User: The target is a bacterial response regulator receiver protein.

Target sequence: MSTQPIKVVLIDDEEEFSSTLAERLTLRGYETQTAASGEAGLDLVSNQPFDIAILDLLMPGMSGLDTLRQIKSLTPELPVVLLTGHGSTREGMEGMRLGAFDYLMKPLDINELTKKILSAVKN

Starting minibinder: SGKSIEIVERWKKKYLKIKGKFSKKDQEKVERFFKRVESGEVSTSKEIIEAAMGLILGLSSRFARRFIRKMLKELKAQ

Here is the predicted structure of the unmutated complex.
Amino acid sequence: MSTQPIKVVLIDDEEEFSSTLAERLTLRGYETQTAASGEAGLDLVSNQPFDIAILDLLMPGMSGLDTLRQIKSLTPELPVVLLTGHGSTREGMEGMRLGAFDYLMKPLDINELTKKILSAVKN
Amino acid sequence: SGKSIEIVERWKKKYLKIKGKFSKKDQEKVERFFKRVESGEVSTSKEIIEAAMGLILGLSSRFARRFIRKMLKELKAQ
Repeated sequence: MSTQPIKVVLIDDEEEFSSTLAERLTLRGYETQTAASGEAGLDLVSNQPFDIAILDLLMPGMSGLDTLRQIKSLTPELPVVLLTGHGSTREGMEGMRLGAFDYLMKPLDINELTKKILSAVKN
Repeated sequence: SGKSIEIVERWKKKYLKIKGKFSKKDQEKVERFFKRVESGEVSTSKEIIEAAMGLILGLSSRFARRFIRKMLKELKAQ
């Protein structure tokens, strides 16, 4: 009867946010793994399949947009939903130009995120 | 549970000592959470934990998220 859980990679450097989000997604039936940097996220995506990536644009080090660019180069079919900061419409729009599926602003409403996840993997 | 409510009350006291470090919007969200627990709107351990997780995702600053995350860890350790 049941299908396999949607596999999510969450790429975000802030442990308190990312571990809480991953836990809450797990409670909703998603299979979630976290990466604390763009580099770690690319390693995960390169080594195992995911149904969707959730990518924070405001990470230090390797930028979120560079990470998005590399994800789309390595696995163009992987939908990416961006998380962006207050007032950062420009970064979200640039991400959409680079092939992101959609973006959401922090602070996050998990019901909005799950709607984006379902929309992205439905197709 | 009564122990979860006691933990939240202790963290409310801690919060009140440092609330000026929270933005006005984060203060409103945190205080709404405490009011929901005090009123009994969320009362079981599971309900309180779920509300605390929702609160963390709804906060604007890393400081505020870290503060509430510490409370959440204590709630889950009981």

Model: All structures and binding outcomes here come from computation, not experiment.

User: What does the first trial, E50W+L57S+R69Y, do to the binder?

Model: Binder E50 grazes target R24, while R69 rests on target E16 and hydrogen-bonds to T20. Binder L57 lies against target F17, T20 and L21, with a backbone hydrogen bond to L108. Predicted affinity falls sharply, and no reliable binding arrangement emerges. Losing leucine's nonpolar bulk is one plausible cause. The starting design remains the parent, the best so far, on which the next trial builds.

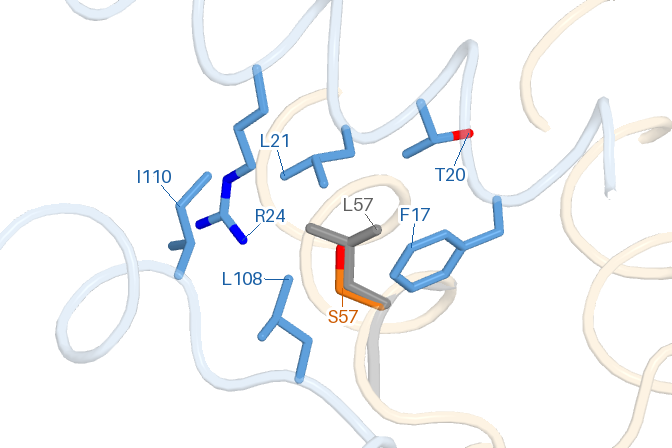
L57S overlaid on the parent's pose near target F17, T20 and L21, with the old side chain gray, the new one orange and target residues blue. Only one of the repeated predictions is pictured each time, with dashes for its possible hydrogen bonds; the text counts only contacts that most of the models share.

User: What about L57I+R62Y+R65V?

Model: Besides L57, this replaces binder R62, which forms salt bridges with target D13 and E14, and binder R65, which bridges to E14 and touches F17. There is a large fall in predicted affinity, leaving the binder's placement uncertain. Removing both positive charges from an acidic patch may hurt, as may isoleucine's different branching.

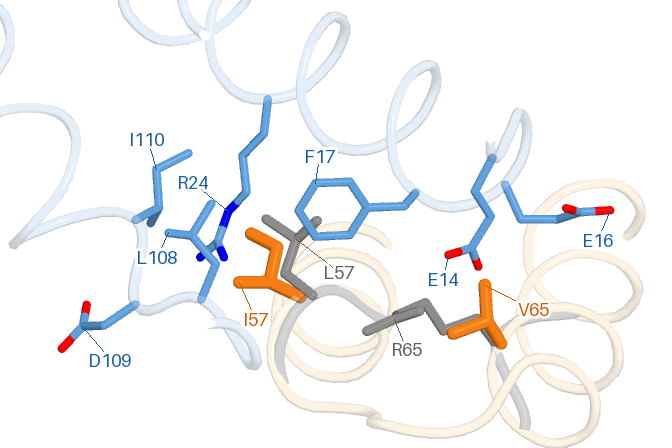
L57I and R65V overlaid on the parent's pose near target E14, F17 and L108.

User: And K21R+G54D?

Model: Binder K21 has no lasting target contact, and G54 only brushes target R24. Predicted affinity rises sharply, making this the parent. Binder D54 forms a salt bridge with R24, and binder R69 gains contact with target S19. The new charge pair is the likeliest reason, since binder R21 stays off the interface, though neither substitution is tested alone.

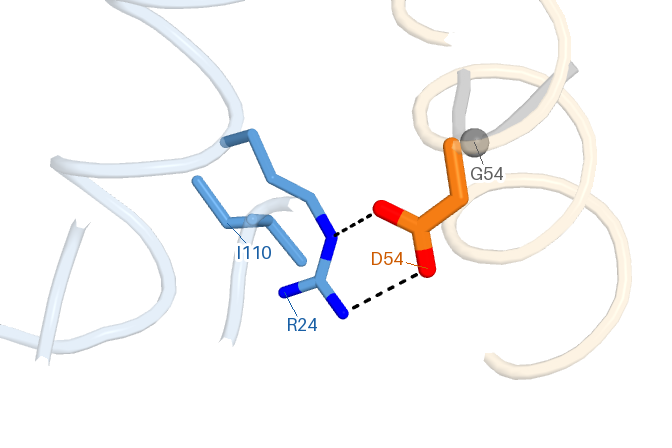
G54D with target R24 and I110.

User: How does L57V+R69M fare?

Model: In this parent, L57 touches target F17, T20, L21, R24 and I110. Binder R69 contacts target E16 and S19, hydrogen-bonds to T20 and pairs with E23. Predicted affinity falls, so the parent stays. Valine keeps the backbone bond to target L108 and rests against it, but no longer reaches F17, R24 or I110. Methionine retains only E16. Shorter reach and lost polar bonds probably share the blame.

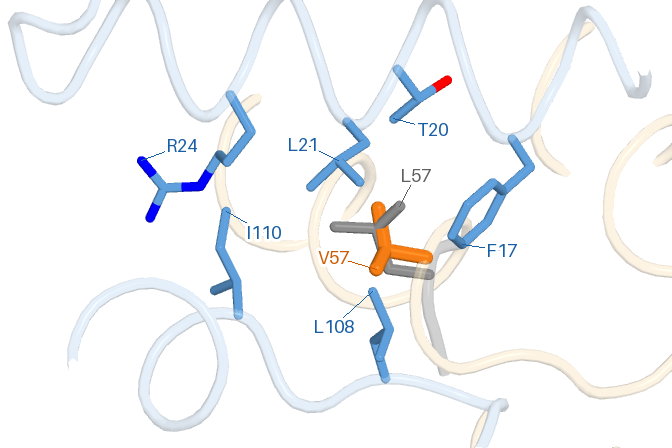
L57V among target F17, T20, L21, R24, L108 and I110.

User: What happens with I56R+K76E?

Model: Binder I56 sits against target T20, and K76 forms a salt bridge with target E23. The pair brings a steep fall in predicted affinity and is dropped. With no dependable structure, I can only infer that arginine fits poorly at a packing position, or that glutamate repels E23.

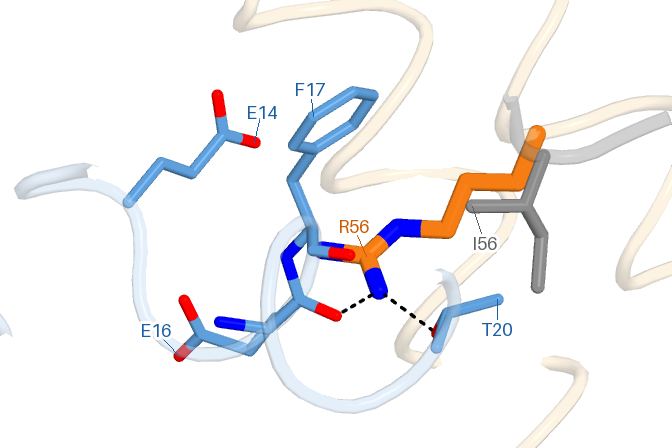
I56R near target E14, E16, F17 and T20.

User: And D54T+L57V?

Model: Binder D54 pairs with target R24, while L57 covers the patch around target F17 and L21. Predicted affinity falls far below the parent's, and the binder has no clear placement. The earlier trial containing L57V costs less, which suggests that the salt bridge matters, although the accompanying substitutions differ.

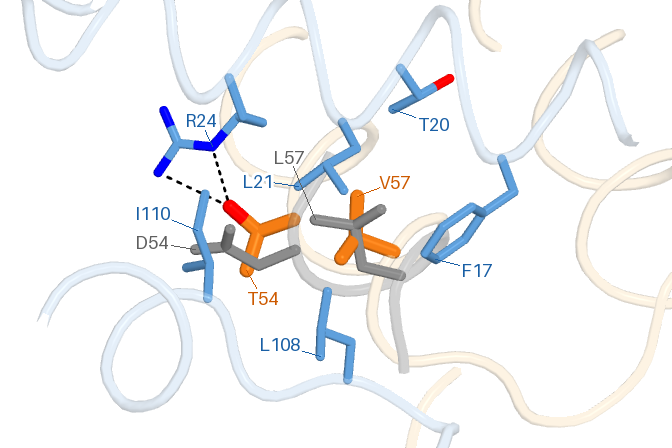
D54T and L57V with target F17, L21 and R24.

User: What does M53Q+I56T+R65H do?

Model: Binder M53 lies across target T20, E23, R24 and L27. Binder I56 also touches T20, and R65 engages target E14 and F17. Predicted affinity falls heavily, with no trustworthy complex, so none is kept. Making two packing residues polar while removing a salt bridge may take away too much support.

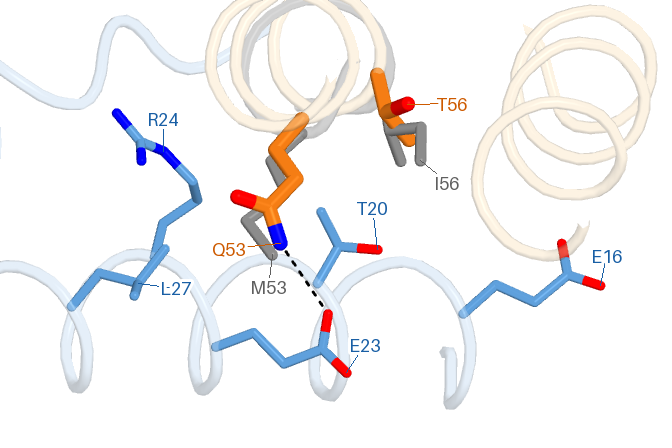
M53Q and I56T near target T20, E23, R24 and L27.

User: How about I5V+F67K?

Model: Neither I5, in the binder's first helix, nor F67, in its fourth, touches the target consistently. Predicted affinity rises, and both substitutions join the parent. The new residues make no steady target contact either, so the interface contacts do not explain the gain.

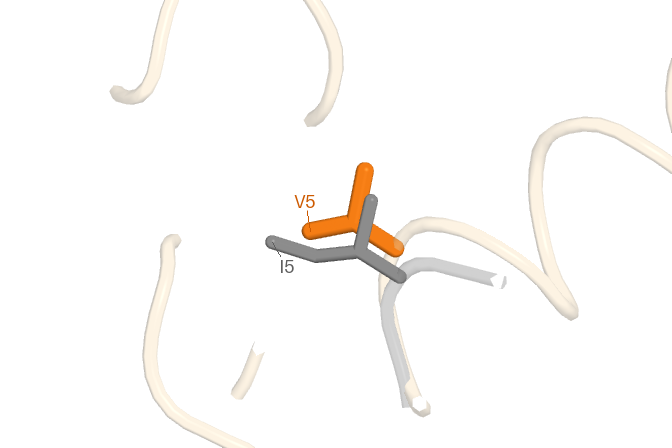
I5V, with no target residue near enough to show.

User: What comes of L57R+L72H?

Model: Binder L57 nestles against target F17, T20, L21 and R24, whereas L72 only skims target T20 and E23. The fall in predicted affinity is large, and the parent stands. No convincing binding arrangement appears. Arginine would bring charge into a largely nonpolar site beside the positive R24, a likely mismatch, though histidine may contribute.

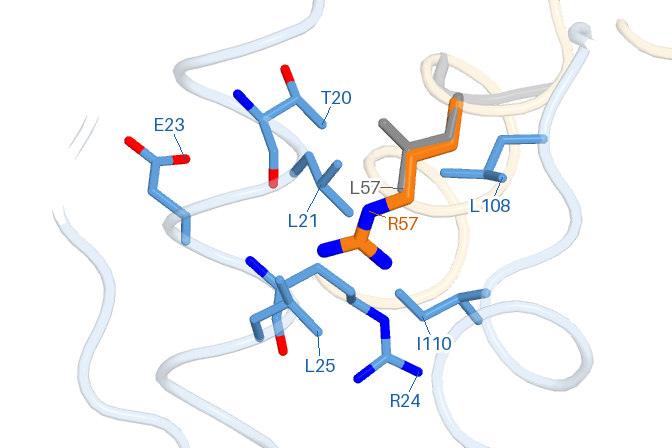
L57R overlaid on the parent's pose near target T20, L21 and R24.

User: And R66Y+K76N?

Model: Binder R66 leans on target E16, and K76 pairs with target E23. Predicted affinity is essentially unchanged, so the parent is retained. Tyrosine still contacts E16, while asparagine hardly reaches E23. That salt bridge seems dispensable, unless tyrosine compensates for its loss.

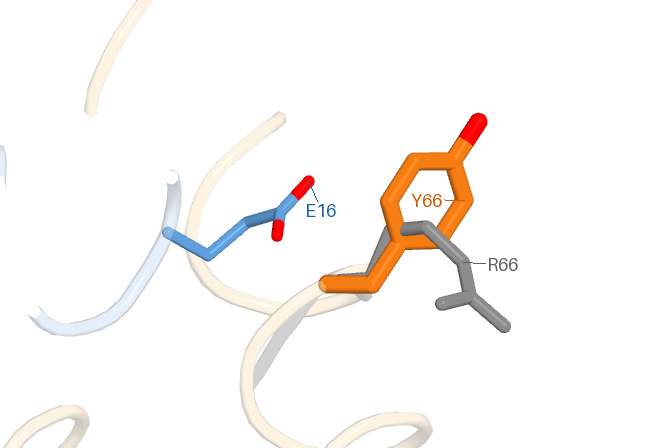
R66Y beside target E16.

User: What about M53R+D54E?

Model: Binder M53 spans the target helix from T20 to L27, and D54 both touches and pairs with target R24. Predicted affinity falls steeply, and the variant is set aside. The binder shifts. Its R53 bonds with target T20 and E23 but sits near the like charge of R24, while E54 keeps a bridge to R24. Binder I56 moves from target T20 to F17, and binder E50 trades its packing for a bridge to R24 and an approach to the negative E23. The new bonds apparently cannot offset repulsion and disturbed packing.

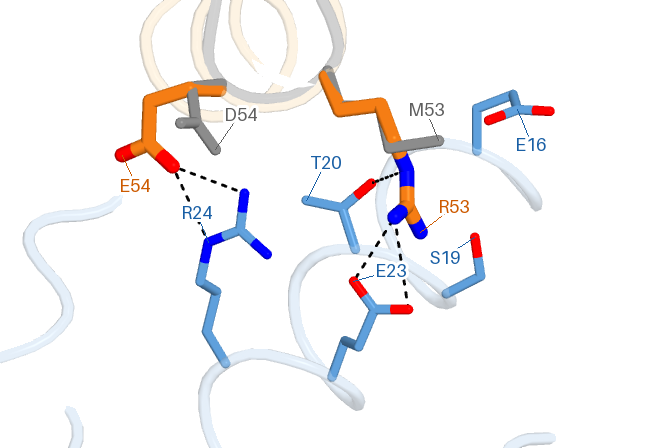
M53R and D54E near target T20, E23 and R24, with the parent overlaid on the variant's pose.

User: How does D54Q+L72T turn out?

Model: Binder D54 holds target R24 by a salt bridge, and L72 lightly touches target T20 and E23. Against the parent, predicted affinity falls sharply. Glutamine only grazes R24, threonine has no steady contact, and binder E50 and M53 both lose target L27. As with D54T, the missing negative charge is a likely cause.

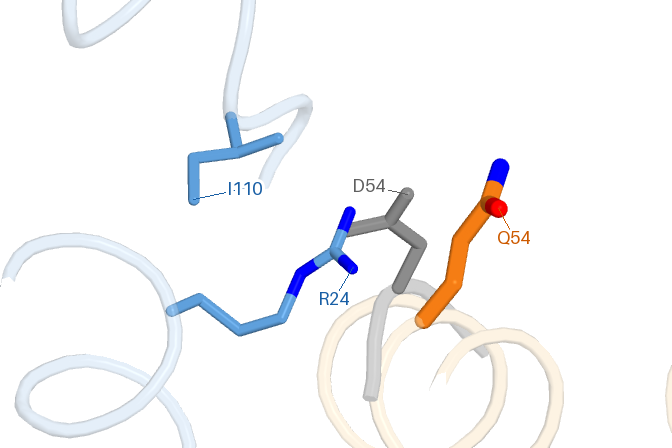
D54Q with target R24 and I110.

User: And R62Y+R69L?

Model: Binder R62 bridges to target D13 and E14, while R69 reaches target E16, S19, T20 and E23. A large fall in predicted affinity rules the pair out. Tyrosine touches E14 and hydrogen-bonds to E16, and leucine keeps only E16. Neutral side chains cannot replace the salt bridges to this acidic surface, which probably accounts for the loss.

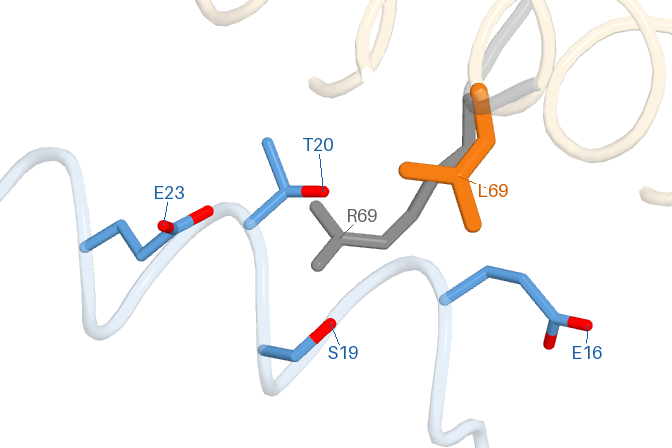
R69L near target E16, S19, T20 and E23.

User: What happens with K13E+M53L+R69Y?

Model: Binder K13 has no steady target contact. Binder M53 covers target T20, E23, R24 and L27, and R69 touches target E16 and S19 while bonding to T20 and E23. Here predicted affinity rises, and all three enter the parent. Leucine keeps methionine's contacts except L27, tyrosine rests on E16 and hydrogen-bonds to S19, and binder E13 stays off the interface. Leucine's lower flexibility or tyrosine's ring and hydroxyl may help, but neither effect is isolated. R69Y also appears in the first trial, suggesting that its companions drive that loss.

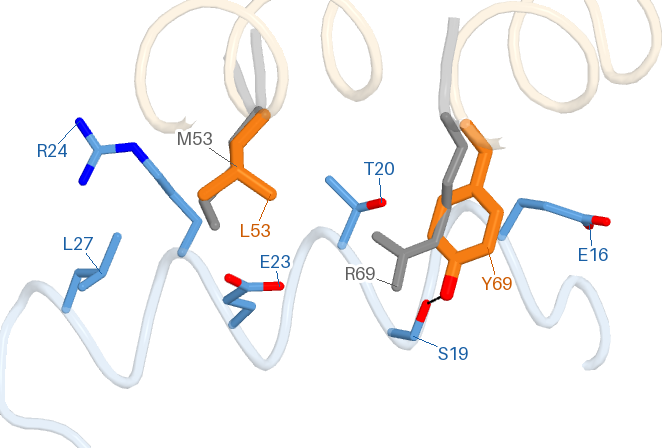
M53L and R69Y along target E16, S19, T20, E23, R24 and L27.

User: What does G58T+L59S do?

Model: Binder G58 brushes target P107 and L108, and L59, in the following binder loop, brushes P107. Predicted affinity falls a long way, so neither is adopted. Those light contacts persist and do not explain the drop, but binder E50 loses target L27 and D54 no longer lies closely against target R24. The substitutions may distort the end of the binder's third helix.

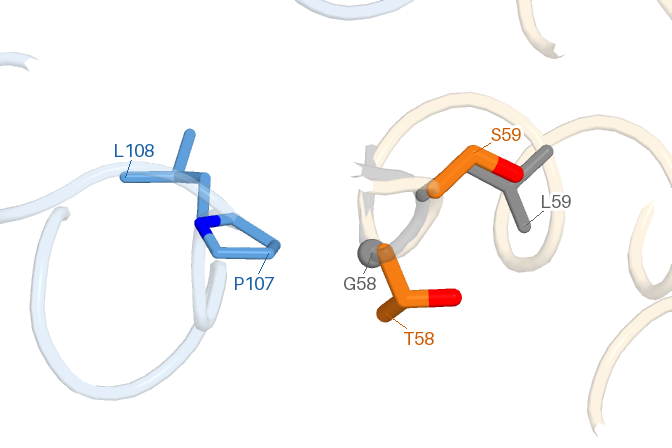
G58T and L59S beside target P107 and L108.

User: And I56V+Y69N?

Model: Binder I56 contacts target T20, while Y69 lies on target E16 and hydrogen-bonds to S19. Predicted affinity falls, leaving the parent in place. Valine still touches T20, asparagine keeps E16 and bonds to T20 instead, and binder E50 loses target L27. The smaller side chains probably fill the interface less well.

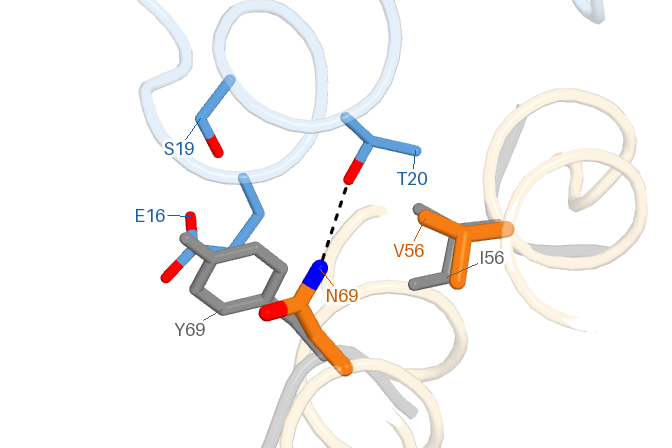
I56V and Y69N with target E16, S19 and T20.

User: Which design comes out best overall?

Model: It carries I5V+K13E+K21R+M53L+G54D+F67K+R69Y, with a confidently modelled interface and predicted affinity far above the start.

Final sequence: SGKSVEIVERWKEKYLKIKGRFSKKDQEKVERFFKRVESGEVSTSKEIIEAALDLILGLSSRFARRKIYKMLKELKAQ

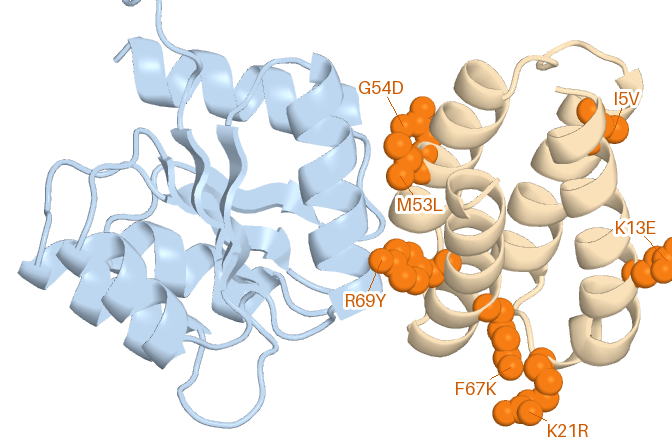
The final complex, with the target pale blue, the binder pale orange and side chains that differ from the start as orange spheres.

User: What does this target want from a binder?

Model: The predictions favor a nonpolar center with complementary charges around it. On the binder's third helix, that means leucine or methionine at 53, isoleucine at 56 and leucine at 57, together covering target F17, T20, L21 and R24. Binder L57 also makes the backbone bond to target L108, and every trial replacing it lowers predicted affinity. Aspartate is preferred at binder position 54, opposite target R24.

On the fourth helix, the predictions favor arginines at 62 and 65 facing target D13 and E14. Binder position 69 suits a large side chain that both packs and hydrogen-bonds, such as tyrosine or arginine, while 66 and 76 look more tolerant.

Because substitutions come in groups, these preferences are inferences. They argue against polar or smaller residues in the center, against removing the charges at binder 54, 62 and 65, and against disturbing binder G58 and L59.